Researcher: The target is bacterial aspartate 1-decarboxylase: MLRTFLRAKIHRARVTRCDMDYVGSVSIDRDLLEACDLLPLEQVDVYNITRGTRLTTYCIPGPPGSGEIGLNGAAAHLAKVGDLVIVAAYCHLDREDIPHHRARIVLVDGANRVAQVREQTPFDLPDQEA

The starting binder is a nanobody: EVQLLESGGGEVQPGGSLRLSCAASGFTVSDYLMSWYRQAPGKQREWVSTITRSGSTSYAESVKGRFTISRDNAKNTLYLQMSSLRAEDTAVYYCAKDNVGGSSSYYDDRDYWGQGTLVTVKP

Modelled complex:
């Protein structure tokens, strides 16, 4: 039996661009993708903290060090530049893999640069500050 | 083949300094995000520092101001300069390569890691 777990999260990044001419992607500064162990074309959820909206899409790389978080396509109706978002990816684990699972959590600064990298297990959750 | 070899660990007095090195082969360090992690006996591994592909650096709060991450592209080597060392810095230190891009194994859910180098700060 597979159970679904958080694999990776970029926490409280700011939307820097909304581009209604594209469908179905989020453009993410390559430095953030790498810090969060996300690959191009990987499926992600985007949770908009500011507006309370959610979408599922795939990620593509933006320029390294740019701080880019670009929402493309129909999702642009549900977001504005400056909104806070969480980008989350999930994995499916067999019972024997669950005790070894470590989710990758990236916290960003005001310029969407990597500020902290954390690892989180199902059994040792950090404090909910940040 | 990707290989990472840490060195520069050893025994040091409190307040002392050490420079850790991570010699890389099979890839170019500046093409990837590189990190240092550490693990004290009986504890979970802890992120220490990251240098991104673009060259931005970040540090765990416990080491900020005392540790400096850098890389030397000519030597293909990652460094961690440690100063003002404390007993709580005692750990095995690992360098890690982020494996984003076309050469990573689909089933490998972790970055490449070195074997580690032990840093002991005497009480």
């Amino acid at each position: 039996m597979l159970r679904t777990f958080l694999r990776a999260k970029i926490h409280r990044a700011r939307v820097t661009r909304c581009d209604m001419d594209y469908v179905g992607s989020v453009s993410i500064d390559r430095d953030l993708l790498e810090a969060c162990d996300l690959l191009p074309l990987e499926q992600v959820d985007v949770y908009n903290i500011t507006r309370g909206t959610r979408l599922t899409t795939y990620c593509i790389p933006g320029p390294p060090g740019s701080g880019e978080i670009g929402l493309n396509g129909a999702a642009a109706h549900l977001a504005k530049v400056g909104d806070l978002v969480i980008v989350a990816a999930y994995c499916h684990l067999d019972r024997e893999d669950i005790p070894h699972h470590r989710a990758r959590i990236v916290l960003v600064d005001g310029a969407n640069r990597v500020a902290q990298v954390r690892e989180q297990t199902p059994f040792d959750l950090p404090d909910q500050e940040a | 083949e990707v290989q990472l070899l840490e060195s520069g660990g050893g025994e040091v007095q409190p307040g002392g300094s050490l420079r850790l090195s991570c010699a890389a082969s099979g890839f170019t360090v500046s093409d990837y995000l590189m990190s240092w992690y550490r693990q004290a006996p009986g504890k979970q591994r802890e992120w220490v520092s990251t240098i991104t592909r673009s060259g931005s650096t970040s540090y765990a709060e416990s080491v900020k101001g005392r540790f400096t991450i850098s890389r030397d592209n000519a030597k293909n080597t990652l460094y961690l300069q440690m100063s003002s060392l404390r007993a709580e810095d005692t750990a095995v230190y690992y360098c890690a390569k982020d494996n984003v891009g076309g050469s990573s194994s689909y089933y490998d859910d972790r970055d490449y890691w070195g074997q580690g180098t032990l840093v002991t700060v005497k009480p």

How does it sit?

Modeller: Every structure and outcome here is a computed prediction, not a laboratory measurement. Numbering runs sequentially along each chain.

In the binder's CDR2 loop, Thr52 and Ser54 hydrogen-bond to target Asp31, while Arg53 forms a salt bridge with target Glu34. Leu33 in CDR1 and Val100 in CDR3 rest on that same helix. In the framework, Trp47 lies against target strand residues Gln116 and Val117, and Arg45 pairs with target Glu119.

Researcher: The first trial changes threonine 52 to asparagine and serine 54 to phenylalanine. Both original residues bond to target Asp31, and the serine also touches Pro64. Should this bind worse than the start?

Modeller: Yes, it is predicted to bind far worse. No reliable pose emerges. Disturbing the hydroxyls around target Asp31 may be responsible, but the two mutations cannot be separated.

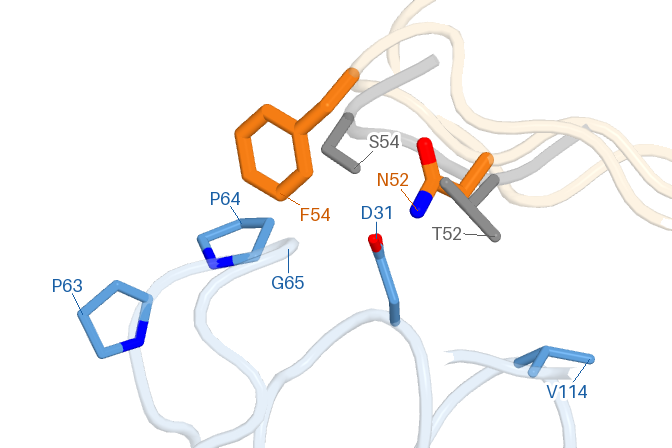
Threonine 52 to asparagine and serine 54 to phenylalanine on the earlier pose, with old side chains gray, new ones orange, and target residues including Asp31 and Pro64 blue. These views use one predicted model apiece and draw its polar contacts as dashes; the text follows the consensus of the predictions, so the two can differ.

Researcher: In CDR3, Asp98 sits near target Asp37, and Val100 touches target Glu34 and Leu39. Does changing aspartate 98 to leucine and valine 100 to isoleucine hurt binding?

Modeller: No, it helps predicted binding, and this becomes the running best. The pose shifts: Leu98 meets target Val117, Ile100 touches target Glu34, and binder Trp47 and Thr50 bond to the backbone of target Ala115. Relieving repulsion between the aspartates plausibly contributes, though neither mutation is isolated.

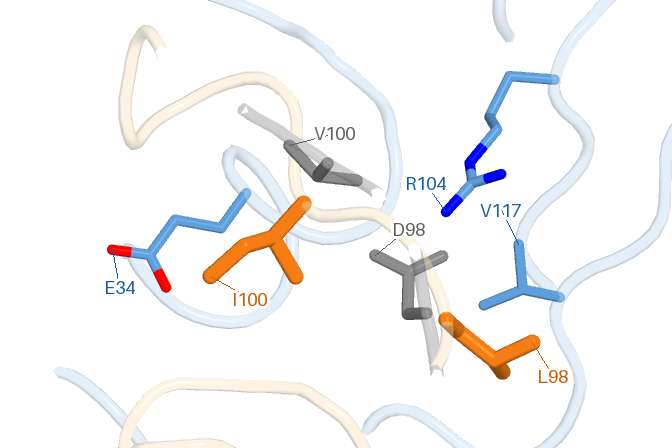
Aspartate 98 to leucine and valine 100 to isoleucine on the new pose, with target Glu34, Arg104 and Val117.

Researcher: Would I regret ordering serine 56 to asparagine with glycine 102 to tyrosine? The CDR2 serine grazes target Asp31, Gly65 and Arg113, and the CDR3 glycine grazes target Asp37.

Modeller: Probably; predicted binding gets far worse. The binder has no dependable placement, so contacts cannot show which mutation is responsible.

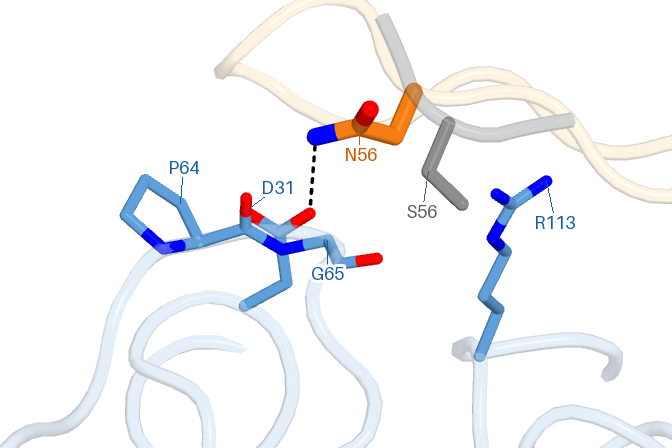
Serine 56 to asparagine, with target Asp31, Gly65 and Arg113.

Researcher: Binder Ser58, in CDR2, touches target Asp109 and Ala115 and bonds to the Val114 backbone; binder Ile100 touches target Glu34. Should serine 58 to isoleucine with isoleucine 100 to valine bind worse than the running best?

Modeller: Yes, far worse in the prediction, with an uncertain pose. Isoleucine cannot replace serine's hydrogen bond, which may matter, but shortening residue 100 could also contribute.

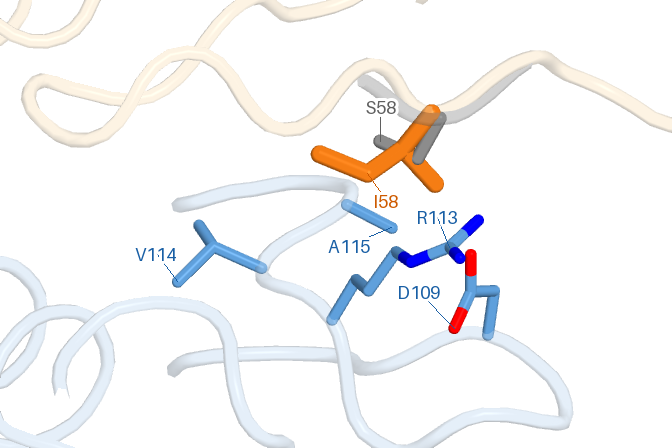
Serine 58 to isoleucine on the earlier pose, with target Asp109, Val114 and Ala115.

Researcher: Does threonine 52 to serine hurt? The threonine bonds to target Asp31 and rests against it and Val114.

Modeller: Yes, it hurts predicted binding. Serine keeps the hydrogen bond but loses the packing, and binder Ser58 switches its bond from target Val114 to Asp109. Threonine's methyl group seems to help seat the loop.

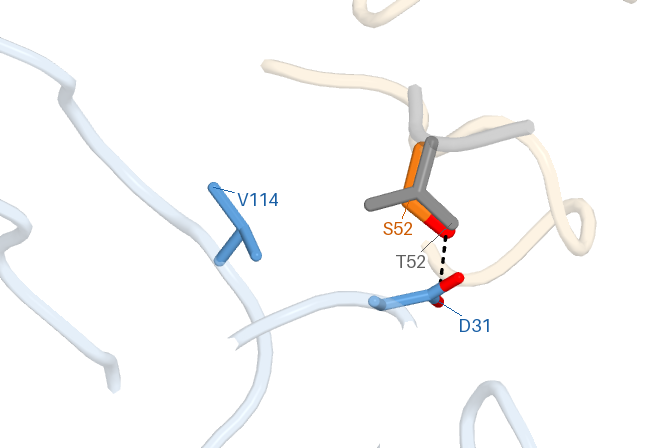
Threonine 52 to serine, with target Asp31 and Val114.

Researcher: Is asparagine 99 to arginine something I'd regret ordering? This CDR3 residue bonds through its backbone to target Arg104.

Modeller: Probably; modelled binding gets worse. Arginine keeps that bond and adds salt bridges to target Asp37 and Glu119, but also presses against the positive Arg104. Repulsion may outweigh the gains in this pose.

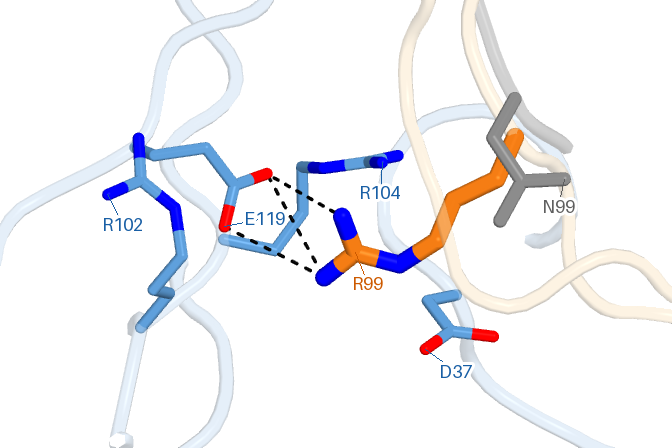
Asparagine 99 to arginine, with target Asp37, Arg104 and Glu119.

Researcher: Should glycine 102 to phenylalanine bind worse than the running best? The glycine only brushes target Asp37.

Modeller: Yes, it is expected to bind worse. The ring finds no lasting partner, and binder Leu33 loses contact with target Ala35. The loop may need glycine's flexibility.

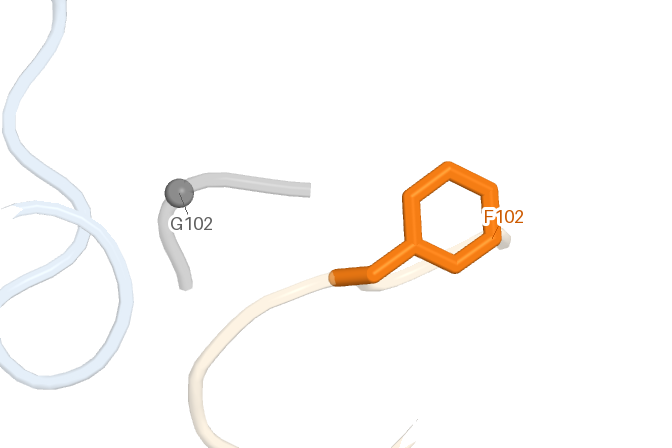
Glycine 102 to phenylalanine on the new pose, with no target residue close enough to draw.

Researcher: Does serine 56 to asparagine hurt on its own? That serine lightly touches target Asp31, Gly65 and Arg113.

Modeller: Yes, predicted binding suffers greatly. Asparagine bonds to target Asp31 and rests on Gly65, so the contacts do not explain the loss.

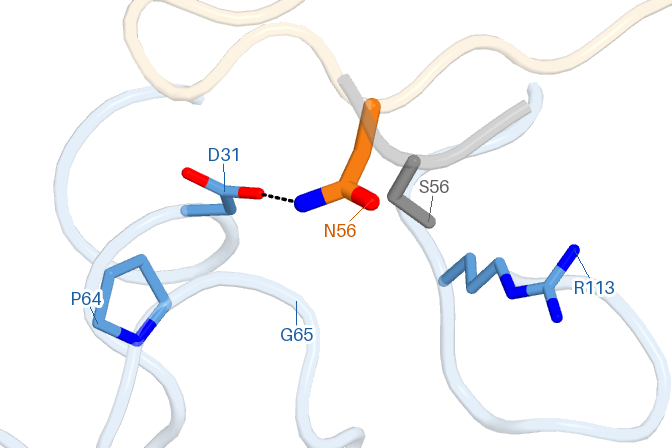
Serine 56 to asparagine, with target Asp31, Pro64 and Gly65.

Researcher: At the same lightly touching position, would I regret serine 56 to isoleucine?

Modeller: Probably; computed binding is far worse, although isoleucine lies against target Gly65 and Arg113. Both a polar and a nonpolar replacement fare badly, suggesting that serine's small size matters.

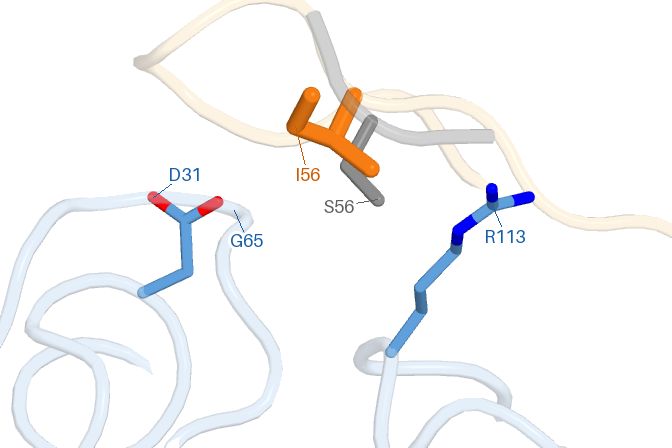
Serine 56 to isoleucine, with target Asp31, Gly65 and Arg113.

Researcher: Binder Leu33 touches target Ala35 and Val114, and binder Gly101 shares a backbone hydrogen bond with target Glu34. Should leucine 33 to arginine with glycine 101 to alanine bind worse?

Modeller: No, it is predicted to bind about the same, and the running best stays. The pose is different, however: Arg33 pairs with target Glu68, near Arg17, while Ala101 meets target Ile60 and Pro61. The tie therefore says little about how these mutations suit the original site.

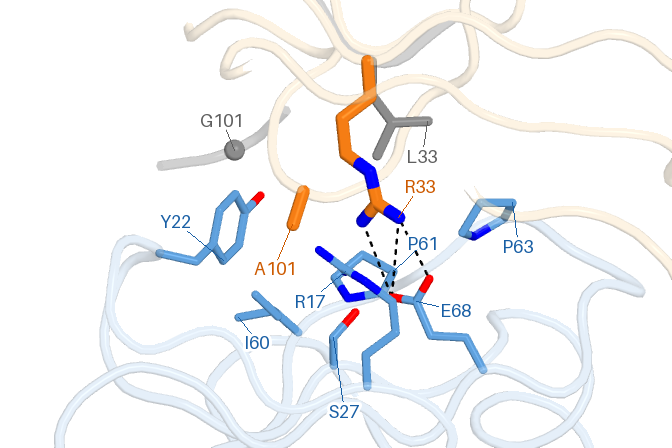
Leucine 33 to arginine and glycine 101 to alanine on the new pose, with target Arg17, Ile60, Pro61 and Glu68.

Researcher: Does serine 58 to asparagine with serine 104 to arginine hurt? The former serine contacts target Asp109, Val114 and Ala115; the latter, in CDR3, has no consistent partner.

Modeller: Yes, it hurts modelled binding. Asn58 bonds to target Asp109 instead of the Val114 backbone, and the new arginine stays unengaged. Losing that backbone bond may be costly, though the arginine could also play a part.

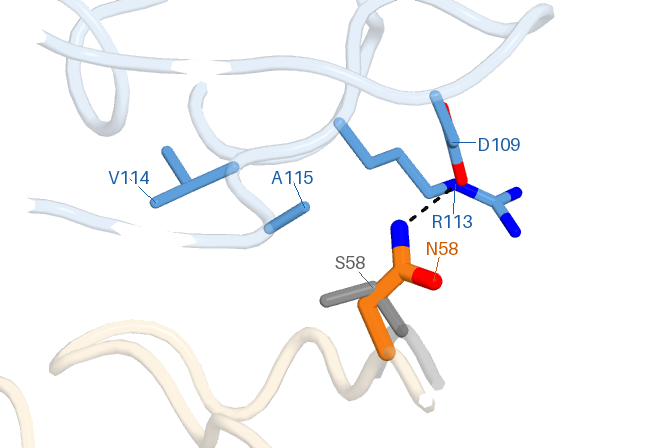
Serine 58 to asparagine, with target Asp109, Val114 and Ala115.

Researcher: Would I regret serine 58 to tyrosine, starting from those same contacts with target Asp109, Val114 and Ala115?

Modeller: No, it improves predicted binding and joins the running best. The pose shifts, with tyrosine bonding to target Asp31 and lying against Asp31, Arg113 and Val114. Binder Trp47 and Thr50 lose their bonds to target Ala115, but Trp47 gains contact with target Val114 and Val117. The ring and hydroxyl probably help by spanning the helix and neighbouring loop.

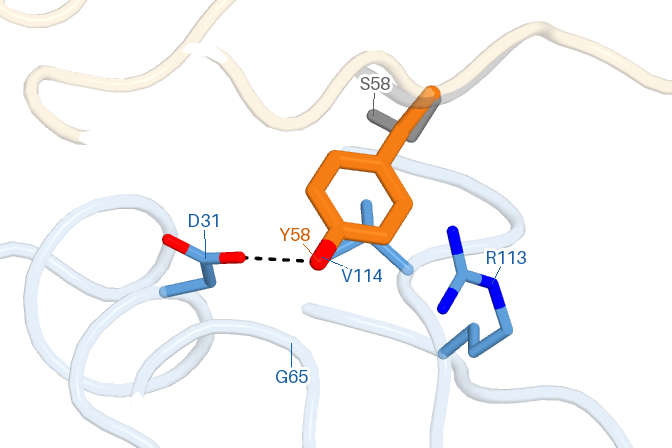
Serine 58 to tyrosine on the new pose, with target Asp31, Arg113 and Val114.

Researcher: Should tyrosine 58 to glutamine with asparagine 99 to tyrosine bind worse? Tyr58 has the contacts just described, and Asn99 now only skims target Asp37 and Arg104.

Modeller: Yes, far worse by prediction, with no trustworthy pose. Removing the ring at 58 is a plausible cause, as is adding bulk at 99.

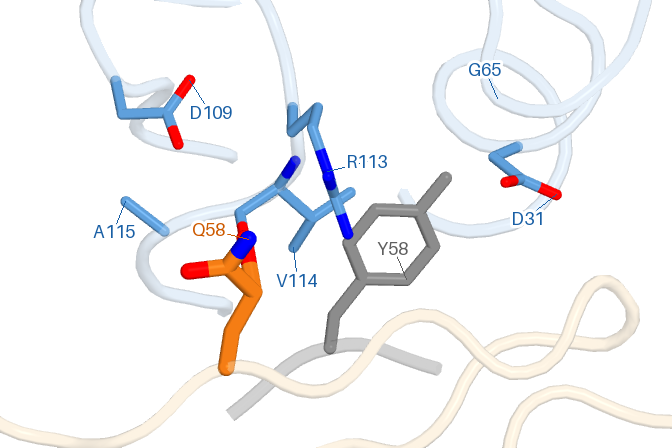
Tyrosine 58 to glutamine, with target Asp31, Arg113 and Val114.

Researcher: Binder Ser56 now bonds to target Asp31, while binder Leu98 grazes target Arg104. Does serine 56 to isoleucine with leucine 98 to isoleucine hurt?

Modeller: Yes, expected binding falls sharply, and the pose is unresolved. That fits the earlier result for isoleucine at 56, leaving the effect at 98 unknown.

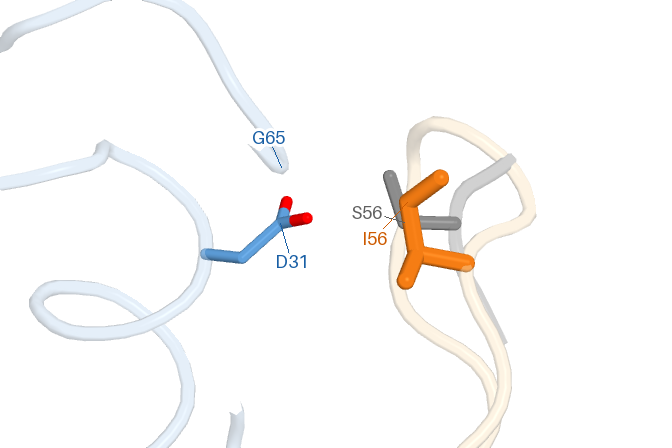
Serine 56 to isoleucine, with target Asp31 and Gly65.

Researcher: Would I regret asparagine 99 to arginine on the present running best, where the asparagine skims target Asp37 and Arg104?

Modeller: No, predicted binding improves, making this the running best. Arginine again bridges to target Asp37 and Glu119, and now bonds to the Arg102 backbone. It remains near target Arg104 without pressing against it. Binder Tyr37 and Thr57 gain bonds to target Val117 and Arg113, respectively. Only Tyr58 distinguishes this from the earlier arginine variant, so its shifted pose probably accommodates the charge better.

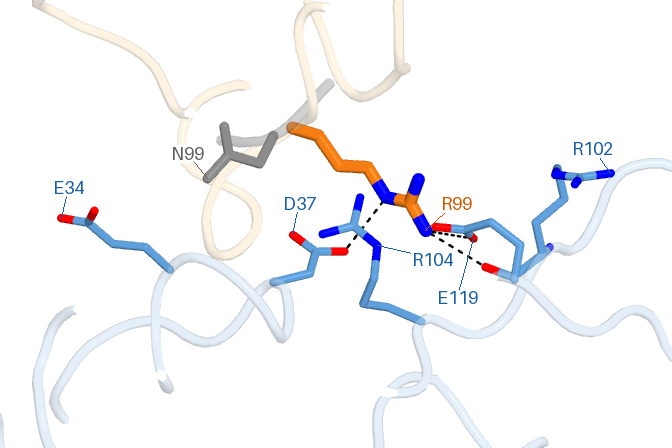
Asparagine 99 to arginine, with target Asp37, Arg102, Arg104 and Glu119.

Researcher: Should aspartate 111 to tyrosine bind worse? This CDR3 aspartate forms a salt bridge with target Arg104 but sits near the negative Glu119.

Modeller: Yes, it is predicted to bind far worse, without a convincing placement. The salt bridge is probably worth more than the nearby repulsion costs.

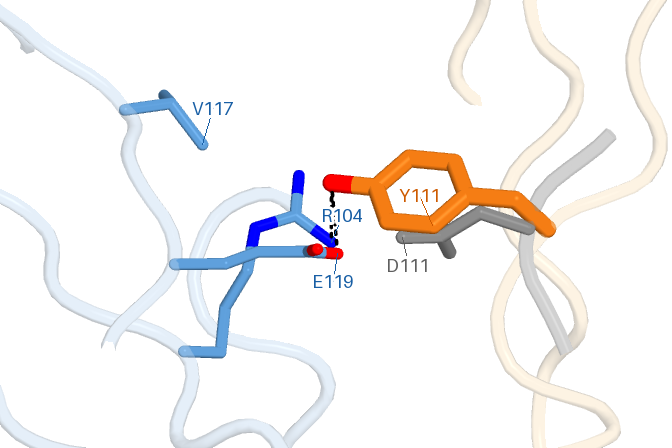
Aspartate 111 to tyrosine, with target Arg104, Val117 and Glu119.

Researcher: Does threonine 52 to tyrosine with glycine 101 to glutamine hurt? The threonine bonds to target Asp31, and the glycine's backbone to target Asp37.

Modeller: Yes, modelled binding is far worse, and no clear pose emerges. Either larger side chain might crowd a close approach to an aspartate.

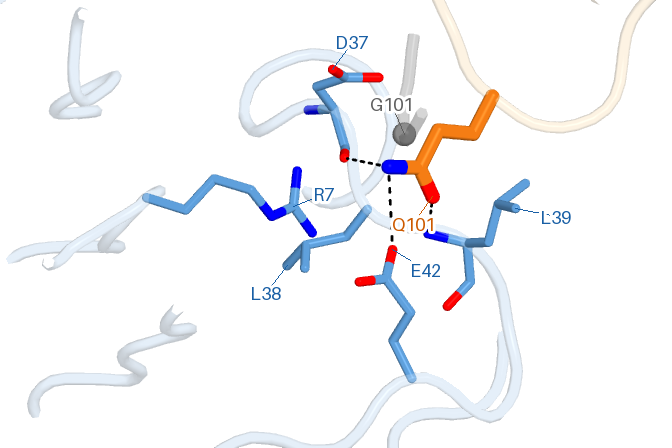
Glycine 101 to glutamine, with target Asp37, Leu38 and Leu39.

Researcher: Would I regret serine 56 to alanine with aspartate 111 to serine? The original residues engage target Asp31 and Arg104, respectively.

Modeller: Probably; predicted binding gets far worse. Ala56 hardly reaches target Asp31, and binder Thr52 and Ser54 lose their bonds to it too. Ser111 bonds to target Glu119, but the salt bridge is gone. Either loss could explain the drop.

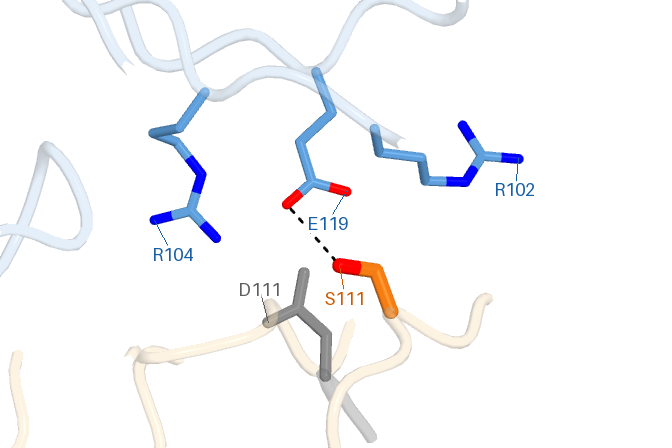
Aspartate 111 to serine, with target Arg102, Arg104 and Glu119.

Researcher: Which design comes out best overall?

Modeller: The one carrying serine 58 to tyrosine, aspartate 98 to leucine, asparagine 99 to arginine and valine 100 to isoleucine. It is predicted to bind far better than the start, with a confidently modelled interface.

Its sequence is: EVQLLESGGGEVQPGGSLRLSCAASGFTVSDYLMSWYRQAPGKQREWVSTITRSGSTYYAESVKGRFTISRDNAKNTLYLQMSSLRAEDTAVYYCAKLRIGGSSSYYDDRDYWGQGTLVTVKP

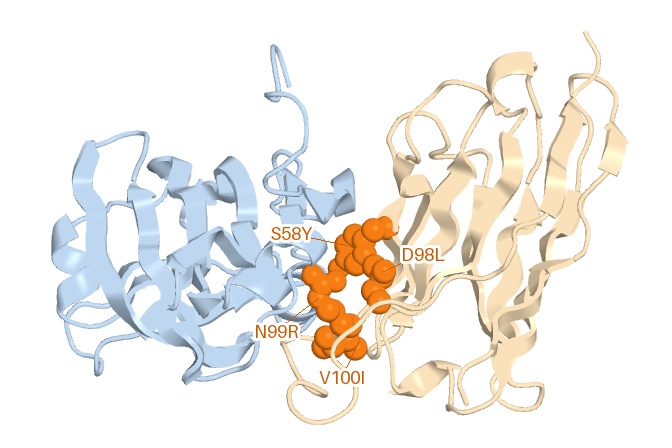
The final complex, with the target pale blue, the binder pale orange and the side chains that differ from the start as orange spheres.

Researcher: What does this target want from a binder?

Modeller: The predictions favor hydroxyls around target Asp31, supplied by the binder's compact Thr52, Ser54 and Ser56 and by Tyr58, whose ring also covers target Arg113 and Val114. Binder Arg53 pairs with target Glu34, nonpolar binder Leu33 and Ile100 rest on that helix, and framework Trp47 covers target Val114 through Val117.

In CDR3, they favor leucine over aspartate at 98, at least alongside Ile100, and complementary charges: binder Asp111 against target Arg104, and binder Arg99 between target Asp37 and Glu119. That arginine helps only once Tyr58 is present.

They disfavor enlarging binder Ser56, trimming Thr52, putting a ring at 102 and giving up the Asp111 salt bridge, even when a replacement makes new contacts of its own.